A tryptophan lay among the helices of the binding site, with leucines nearby and charged residues around it. It belonged to the target, a TusA family sulfurtransferase from Actinomycetota, and the binder was a nanobody of 118 residues. All structures and binding outcomes were computed, and none was measured.

Target: MSPTETDPASSAGHPRPASPAPAADAATVTLLDNRATPCAVGLIRAARLMKTLAPGDVLEILSRDRFAPMEVPLWAETDGHVVELKEQVGTWPRVHWRFRIRHGQN

Starting nanobody: QVQLVETGGGLVQPGGSLKLSCAASGSISSLNIVGWYRQAPGKQRELVATMLNNGRTMSEDSVKGRFTISRDNAKNTVYLQMNSLKPEDTAVYYCNAIRFRSDPGAYWGQGTQVTVSS

Here is the predicted structure of the unmutated complex.
Amino acid sequence: MSPTETDPASSAGHPRPASPAPAADAATVTLLDNRATPCAVGLIRAARLMKTLAPGDVLEILSRDRFAPMEVPLWAETDGHVVELKEQVGTWPRVHWRFRIRHGQN
Amino acid sequence: QVQLVETGGGLVQPGGSLKLSCAASGSISSLNIVGWYRQAPGKQRELVATMLNNGRTMSEDSVKGRFTISRDNAKNTVYLQMNSLKPEDTAVYYCNAIRFRSDPGAYWGQGTQVTVSS
Repeated sequence: MSPTETDPASSAGHPRPASPAPAADAATVTLLDNRATPCAVGLIRAARLMKTLAPGDVLEILSRDRFAPMEVPLWAETDGHVVELKEQVGTWPRVHWRFRIRHGQN
Repeated sequence: QVQLVETGGGLVQPGGSLKLSCAASGSISSLNIVGWYRQAPGKQRELVATMLNNGRTMSEDSVKGRFTISRDNAKNTVYLQMNSLKPEDTAVYYCNAIRFRSDPGAYWGQGTQVTVSS
């Protein structure tokens, strides 16, 4: 009388279901304050930080660079992200740009 | 890892033309944004013209219609054609390149002097 039952440590003969897409309201928002950062340095900071985020997460970027409204969307599109917000904040002469960039699935 | 070397600067009279070249020691096809900046004495470095890897370009308003950025991927070279030069274009011109995706980086050349003077 020796039951040789191997409890299957393998939890699965089942395929894993595909993960549902993250809900928009559940996304993590990370702030990158580039308002004192030169243009090219700021873009590289954004690109590097985005690599540490999960798909569906949001990177919020602040910038005073006059080319930011053209270059930040350019970077986001190049890397497969989505620009969800681009707006000017504050009143002249104390204005800056605010972006929200959603991490793509790349 | 990418080295950029500018050539083609010099002294030119107002109304003249120059063509700047930026030779890359690494593959330019891996660079997502290439461009030219300039820095006049006592001023901050400013963007002059830039080009995406899909060919879209952008330039500063004061040079629009006079300066044209282009590139030749086979020669690993970026160009800035400067026409109708003015004394206020006097500056050190820097080539810049930006790579995104798996290994983000920004690269700068050492600069080439452009002087527009009678």

Residues were numbered sequentially along each chain, without an antibody numbering scheme. Initially, the binder's CDR3 lay across the target's helices, with Phe100 against that tryptophan, Trp75, while CDR2 met the target's Phe67, Met70 and Leu74. Each design was made from, and compared with, the best so far, called the parent.

## Design 1: two CDR3 positions

Predicted affinity fell after Phe100→Trp + Gly105→Lys. The larger ring gained the target's Leu74 and a hydrogen bond to its Asp79, but left its Leu43. The binder's Arg101 lost its backbone bond to Asp79, suggesting a displaced loop. Lys105, like the glycine, remained peripheral.

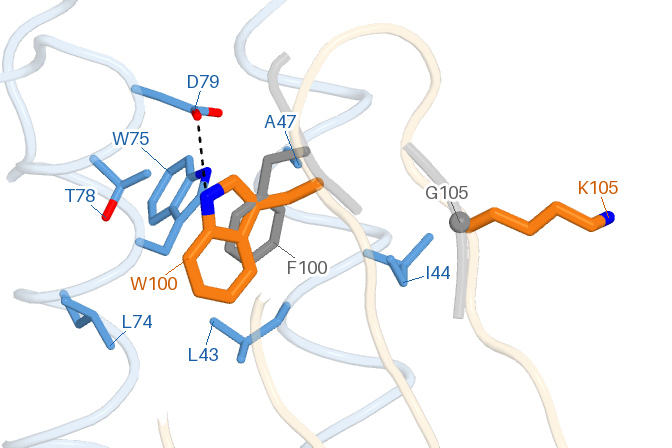
Phe100→Trp + Gly105→Lys near the target's Leu43, Trp75 and Asp79, with old side chains gray, new ones orange and target residues blue. The close-ups each come from a single predicted structure, whose polar contacts are dashed; the text counts only contacts that most of the models share.

## Design 2: CDR2 and CDR3

The Thr57→Tyr + Ser102→Arg variant was predicted to bind more favorably and became the parent. Tyr57 grazed the target's Met70, which threonine had not steadily reached, and Arg102 kept the backbone hydrogen bond to its Lys51. The binder's Ser59 gained a backbone bond to the target's Arg66, perhaps reflecting a better-seated CDR2.

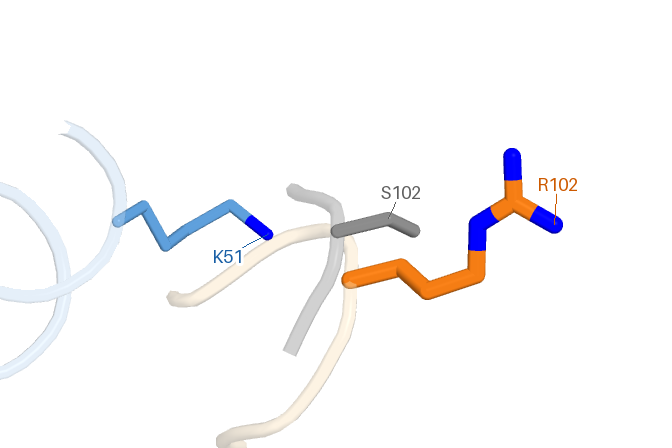
Ser102→Arg beside the target's Lys51.

## Design 3: CDR1 and CDR3

Asn32→Asp + Arg99→Asn was predicted to be strongly unfavorable. Both positions touched the target only lightly, yet CDR3 lost its backbone bonds to the target's Asp79 and Lys51. The shift toward negative charge may have disturbed the loop indirectly.

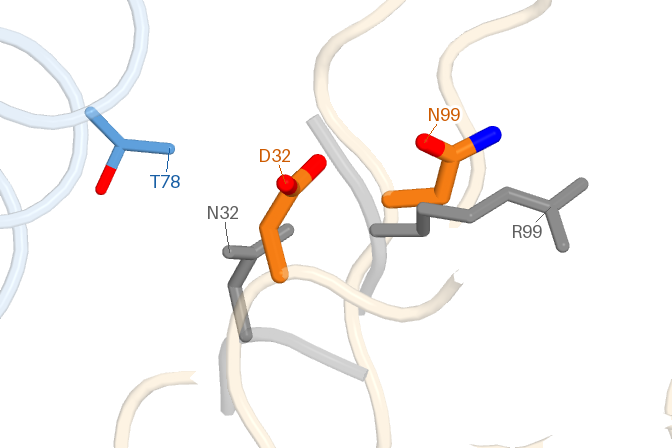
Asn32→Asp + Arg99→Asn near the target's Thr78.

## Design 4: aromatics in CDR3

Computed affinity dropped sharply after Arg99→Tyr + Pro104→Trp, and no reliable complex emerged. Arg99 had only skimmed the target's Ile44, but Pro104 had nestled against its Ala47, Arg48 and Lys51. Tryptophan there would add bulk and remove proline's backbone constraint.

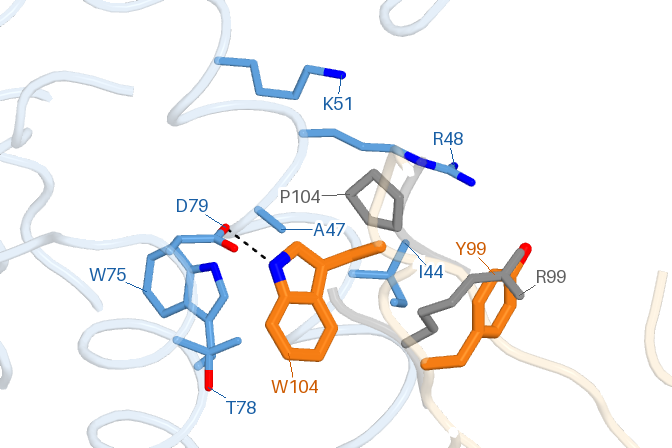
Arg99→Tyr + Pro104→Trp near the target's Ile44, Ala47, Arg48 and Lys51.

## Design 5: positions 58 and 98

The modelled Met58→Tyr + Ile98→Leu variant bound less favorably than the parent. Leu98 added the target's Leu43, and Tyr58 retained its Phe67 and Met70. However, the binder's Thr50 lost Phe67, and Leu52 and Arg56 lost Met70, as though the rigid ring had crowded its neighbors.

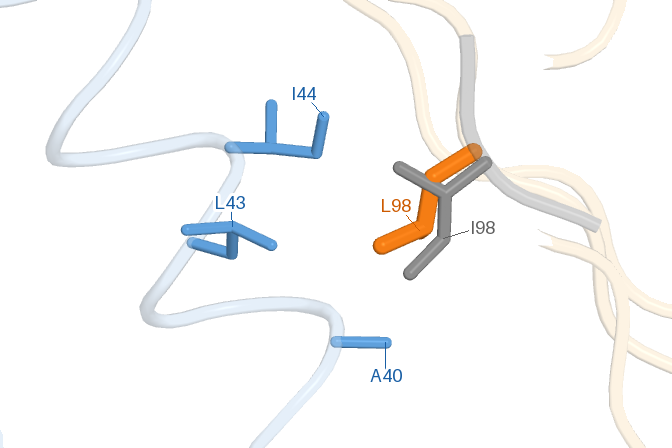
Ile98→Leu among the target's Ala40, Leu43 and Ile44.

## Design 6: positions 59 and 100

Ser59→Asp + Phe100→Tyr proved highly unfavorable in prediction, leaving the binder's placement uncertain. Ser59 had bonded to the target's Arg66 through backbone, so an added charge promised little for that bond. Tyrosine's hydroxyl may have suited the largely nonpolar surroundings of position 100 poorly.

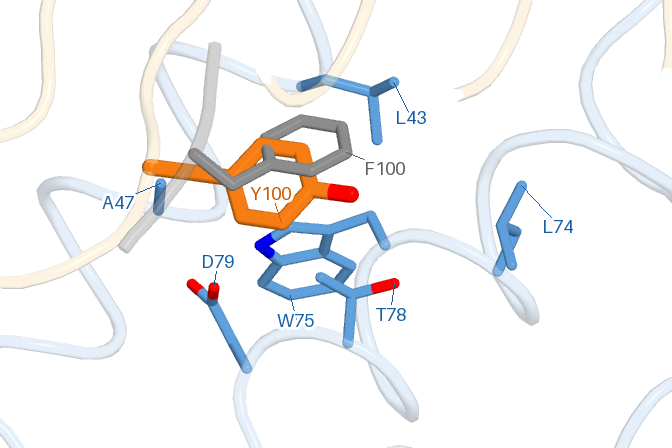
Phe100→Tyr near the target's Leu43, Trp75 and Thr78.

## Design 7: positions 32 and 50

Expected affinity was greatly reduced after Asn32→Leu + Thr50→Tyr, with no dependable binding mode. Asn32 had been marginal, whereas Thr50 had touched the target's Phe67 and hydrogen-bonded to its Glu71. Tyrosine was plausibly too long for that role.

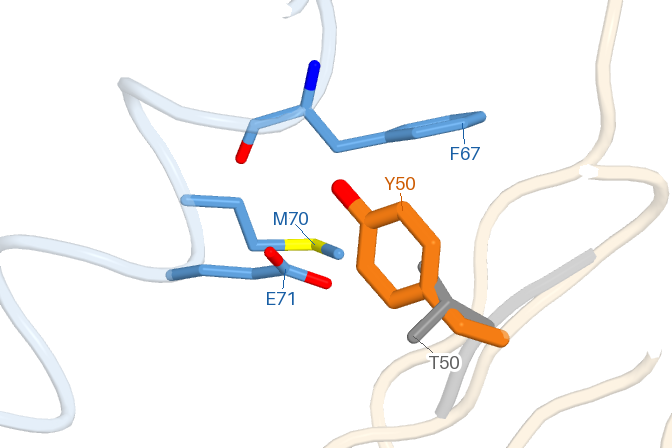
Thr50→Tyr, laid onto the parent's pose, by the target's Phe67, Met70 and Glu71.

## Design 8: aliphatic side chains

The Asn53→Ile + Pro104→Leu variant was predicted to bind about as favorably as the parent, which was retained. Position 53 still only brushed the target's Leu74. Leu104 kept proline's packing partners and added the target's Ile44, but CDR3 lost backbone bonds to its Arg48 and Lys51. Gains and losses apparently balanced.

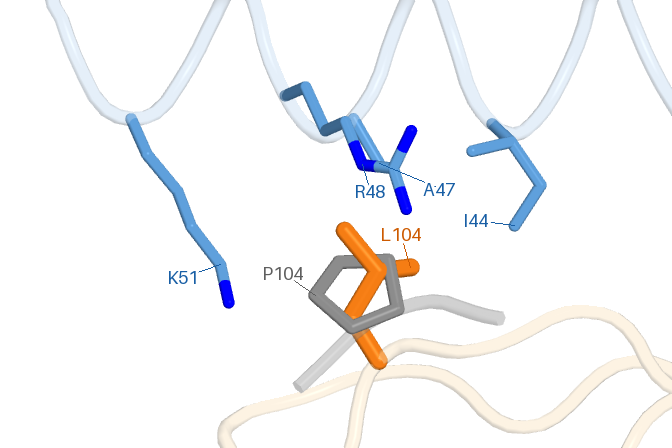
Pro104→Leu against the target's Ile44, Ala47, Arg48 and Lys51.

## Design 9: two CDR2 positions

Leu52→Phe + Arg56→Ile was computed to be very unfavorable and yielded no credible complex. Both original residues had rested on the target's Met70, with Leu52 also reaching its Leu74. A ring and a branched chain may have conformed less readily to that surface.

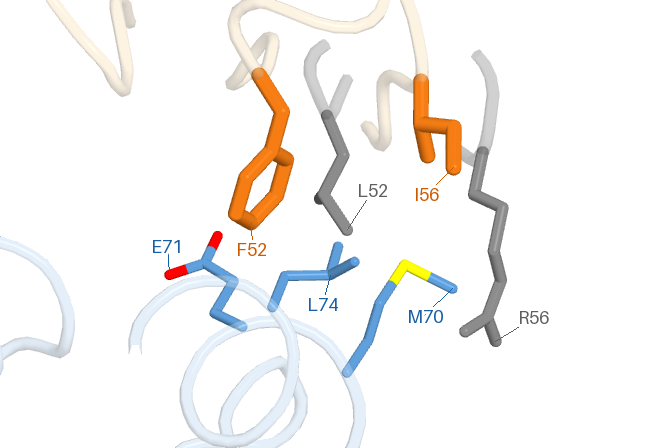
Leu52→Phe + Arg56→Ile near the target's Met70, Glu71 and Leu74.

## Design 10: positions 33 and 100

Predicted affinity fell steeply after Ile33→Leu + Phe100→Lys, and the orientation was unresolved. Ile33 had lain against the target's Glu71 and Leu74. Lysine replaced the ring between the target's Leu43 and Trp75 with a charge that was probably costly to bury.

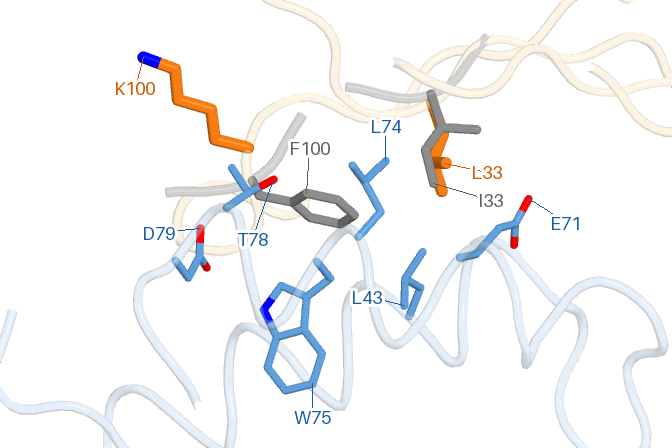
Ile33→Leu + Phe100→Lys, laid onto the parent's pose, near the target's Leu43, Leu74 and Trp75.

## Design 11: positions 50 and 100

The modelled Thr50→Met + Phe100→Gln variant bound far less favorably, without a trustworthy pose. Methionine could not reproduce threonine's hydrogen bond to the target's Glu71, and glutamine offered its Trp75 a polar amide instead of a ring. Either could have been responsible.

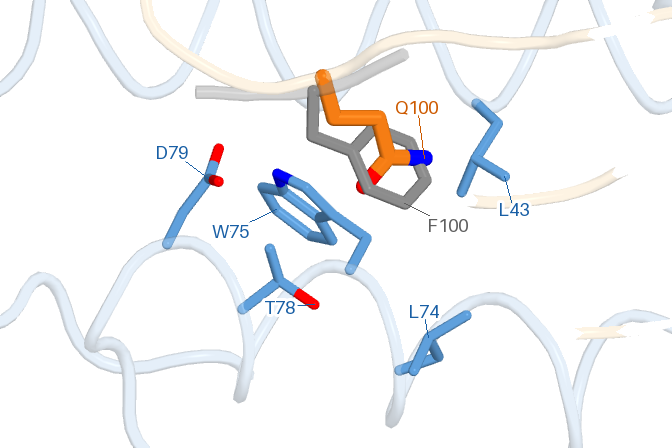
Phe100→Gln, laid onto the parent's pose, near the target's Leu43, Trp75 and Thr78.

## Design 12: positions 52 and 58

Leu52→Phe + Met58→Lys was strongly disfavored in prediction, and the binder found no consistent placement. Both positions had covered the target's Met70, and Met58 also its Phe67. Lysine resembled methionine in length but brought charge to a hydrophobic patch.

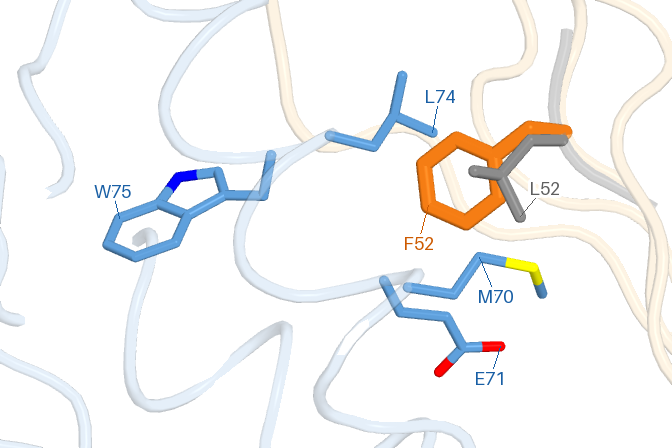
Leu52→Phe, laid onto the parent's pose, near the target's Met70 and Leu74.

## Design 13: positions 57 and 102

Computed affinity was much lower after Tyr57→Gly + Arg102→Ser, with no reliable structure for the complex. Serine had already supported the backbone bond to the target's Lys51 in the starting nanobody. Suspicion therefore fell on glycine, which removed the light contact with its Met70 and may have loosened CDR2.

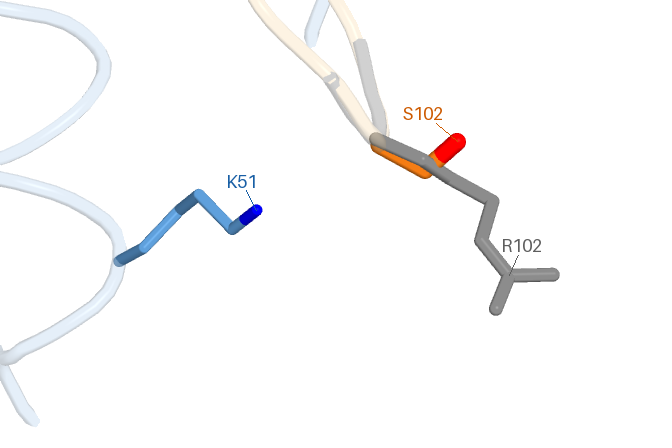
Arg102→Ser beside the target's Lys51.

## Design 14: positions 58 and 102

The Met58→Tyr + Arg102→Gly variant was expected to bind far less favorably and could not be placed with confidence. Tyr58 had still permitted a defined complex in design 5. Glycine may have added to the penalty by making the backbone facing the target's Lys51 more flexible.

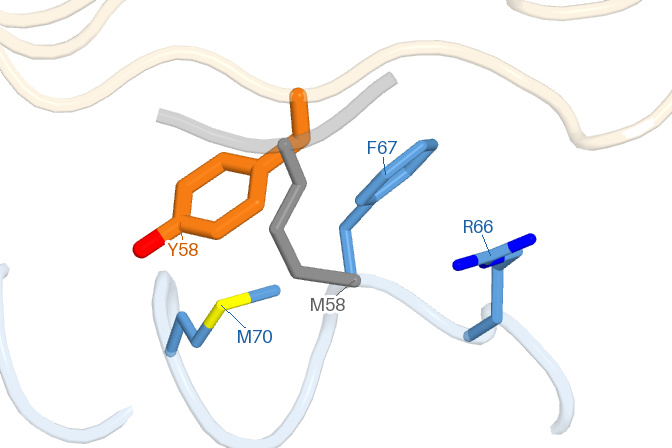
Met58→Tyr near the target's Arg66, Phe67 and Met70.

## Design 15: two CDR1 positions

Asn32→Pro + Val34→Leu was predicted to be favorable and became the parent. Pro32 only grazed the target's Leu74, and position 34 still made no steady contact. The binder's Phe100 gained the target's Ala47, while Ile98 lost its Ile44. Contacts explained little, although a stiffer CDR1 or better internal packing was possible.

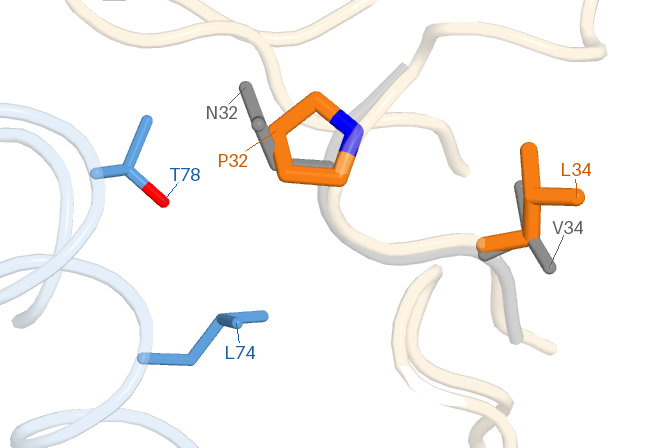
Asn32→Pro + Val34→Leu near the target's Leu74 and Thr78.

## Design 16: positions 50 and 105

Expected affinity improved after Thr50→Asn + Gly105→Met, and both were carried forward. Asparagine, also small and polar, preserved the contact with the target's Phe67 and the hydrogen bond to its Glu71. Met105 stayed at the fringe of the target's Ile44 and Arg48. These unchanged contacts did not account for the gain.

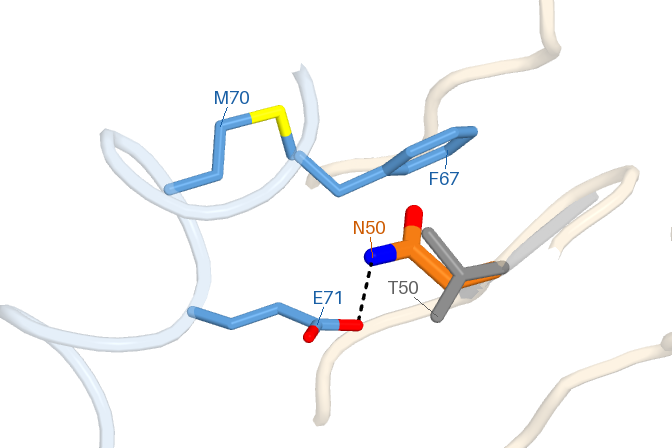
Thr50→Asn beside the target's Phe67, Met70 and Glu71.

## Design 17: two leucines

The modelled Ile33→Leu + Phe100→Leu variant bound much less favorably than the parent. Leu33 lost the target's Leu74, and Leu100 kept its Leu43 and Trp75 but no longer reached Thr78. The binder's Arg101 also lost its backbone bond to the target's Asp79. Hydrophobicity without the original shapes seemed insufficient.

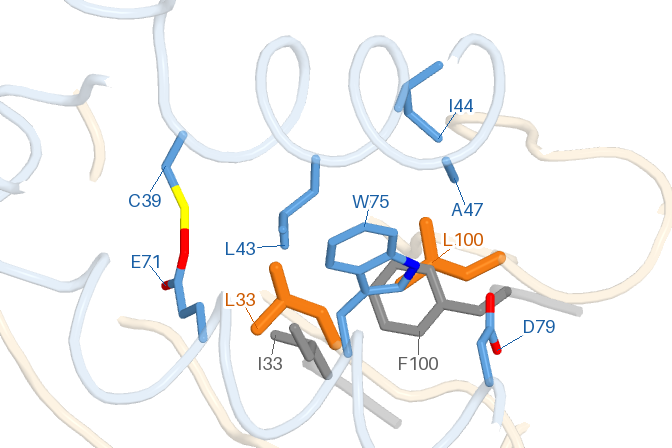
Ile33→Leu + Phe100→Leu near the target's Leu43, Glu71 and Trp75.

## Design 18: positions 52 and 102

Leu52→Phe + Arg102→Ala was computed to be unfavorable. Phe52 retained the target's Met70 and Leu74 and added its Glu71, while Ala102 kept the backbone bond to its Lys51. The contacts gave no clear cause, though a ring may have been a poor neighbor for the carboxylate.

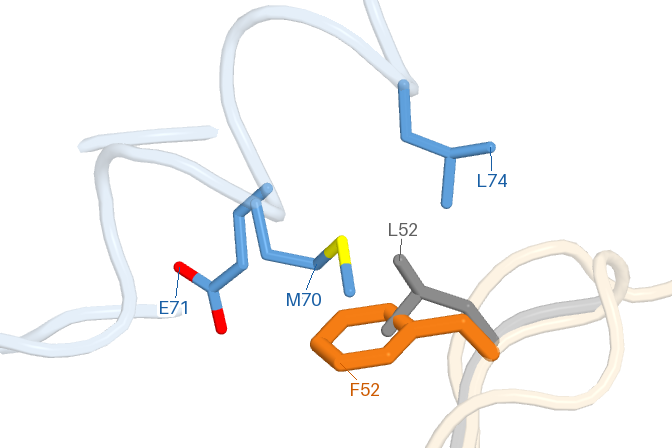
Leu52→Phe against the target's Met70, Glu71 and Leu74.

## Design 19: positions 50 and 56

Predicted affinity was greatly reduced after Asn50→Thr + Arg56→Asn. Both positions kept their partners, but the binder's Arg101 lost a hydrogen bond to the backbone of the target's Thr78. Threonine had served in earlier parents, so asparagine at 56 was the likelier liability, perhaps covering the target's Met70 less well than arginine's long chain.

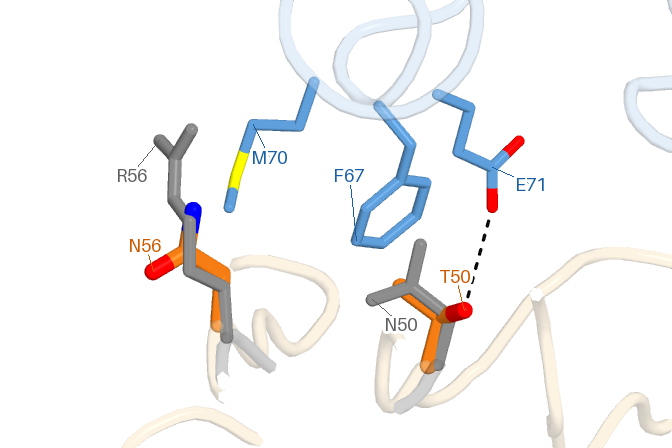
Asn50→Thr + Arg56→Asn near the target's Phe67, Met70 and Glu71.

## What the target asked of a binder

Design 16 was the best overall, with a confidently modelled interface and far better predicted binding than the start. It carried Asn32→Pro + Val34→Leu + Thr50→Asn + Thr57→Tyr + Ser102→Arg + Gly105→Met.

Final nanobody: QVQLVETGGGLVQPGGSLKLSCAASGSISSLPILGWYRQAPGKQRELVANMLNNGRYMSEDSVKGRFTISRDNAKNTVYLQMNSLKPEDTAVYYCNAIRFRRDPMAYWGQGTQVTVSS

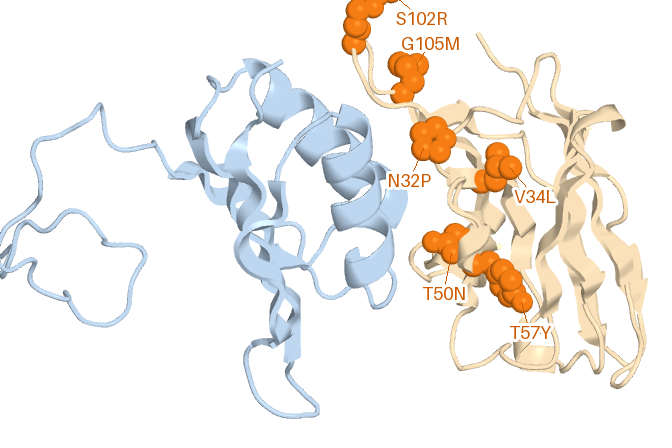
The final complex, with the target pale blue, the binder pale orange and side chains differing from the start as orange spheres.

Because substitutions came in pairs, single-position preferences remained inferences. In CDR3, the predictions favored Phe100 against the target's Leu43, Trp75 and Thr78, and a loop able to form backbone bonds to its Arg48, Lys51 and Asp79. Position 104 accepted proline or leucine.

They also favored the binder's Ile33, Leu52, Arg56 and Met58, whose nonaromatic chains covered the target's Phe67, Met70 and Leu74, and a small hydrogen-bond donor at 50 for its Glu71. Framework residues, never varied, completed the interface: Tyr37, Leu47 and Trp108 lay around the target's Cys39 and Ala40, and Asp61 formed a salt bridge with its Arg66.

The predictions disfavored designs that replaced Phe100 or Arg99, put rings at 50, 52, 58 or 104, shortened Arg56, or introduced glycine at 57 or 102. They favored keeping the central hydrophobic contacts and hydrogen bonds intact while varying the positions around them.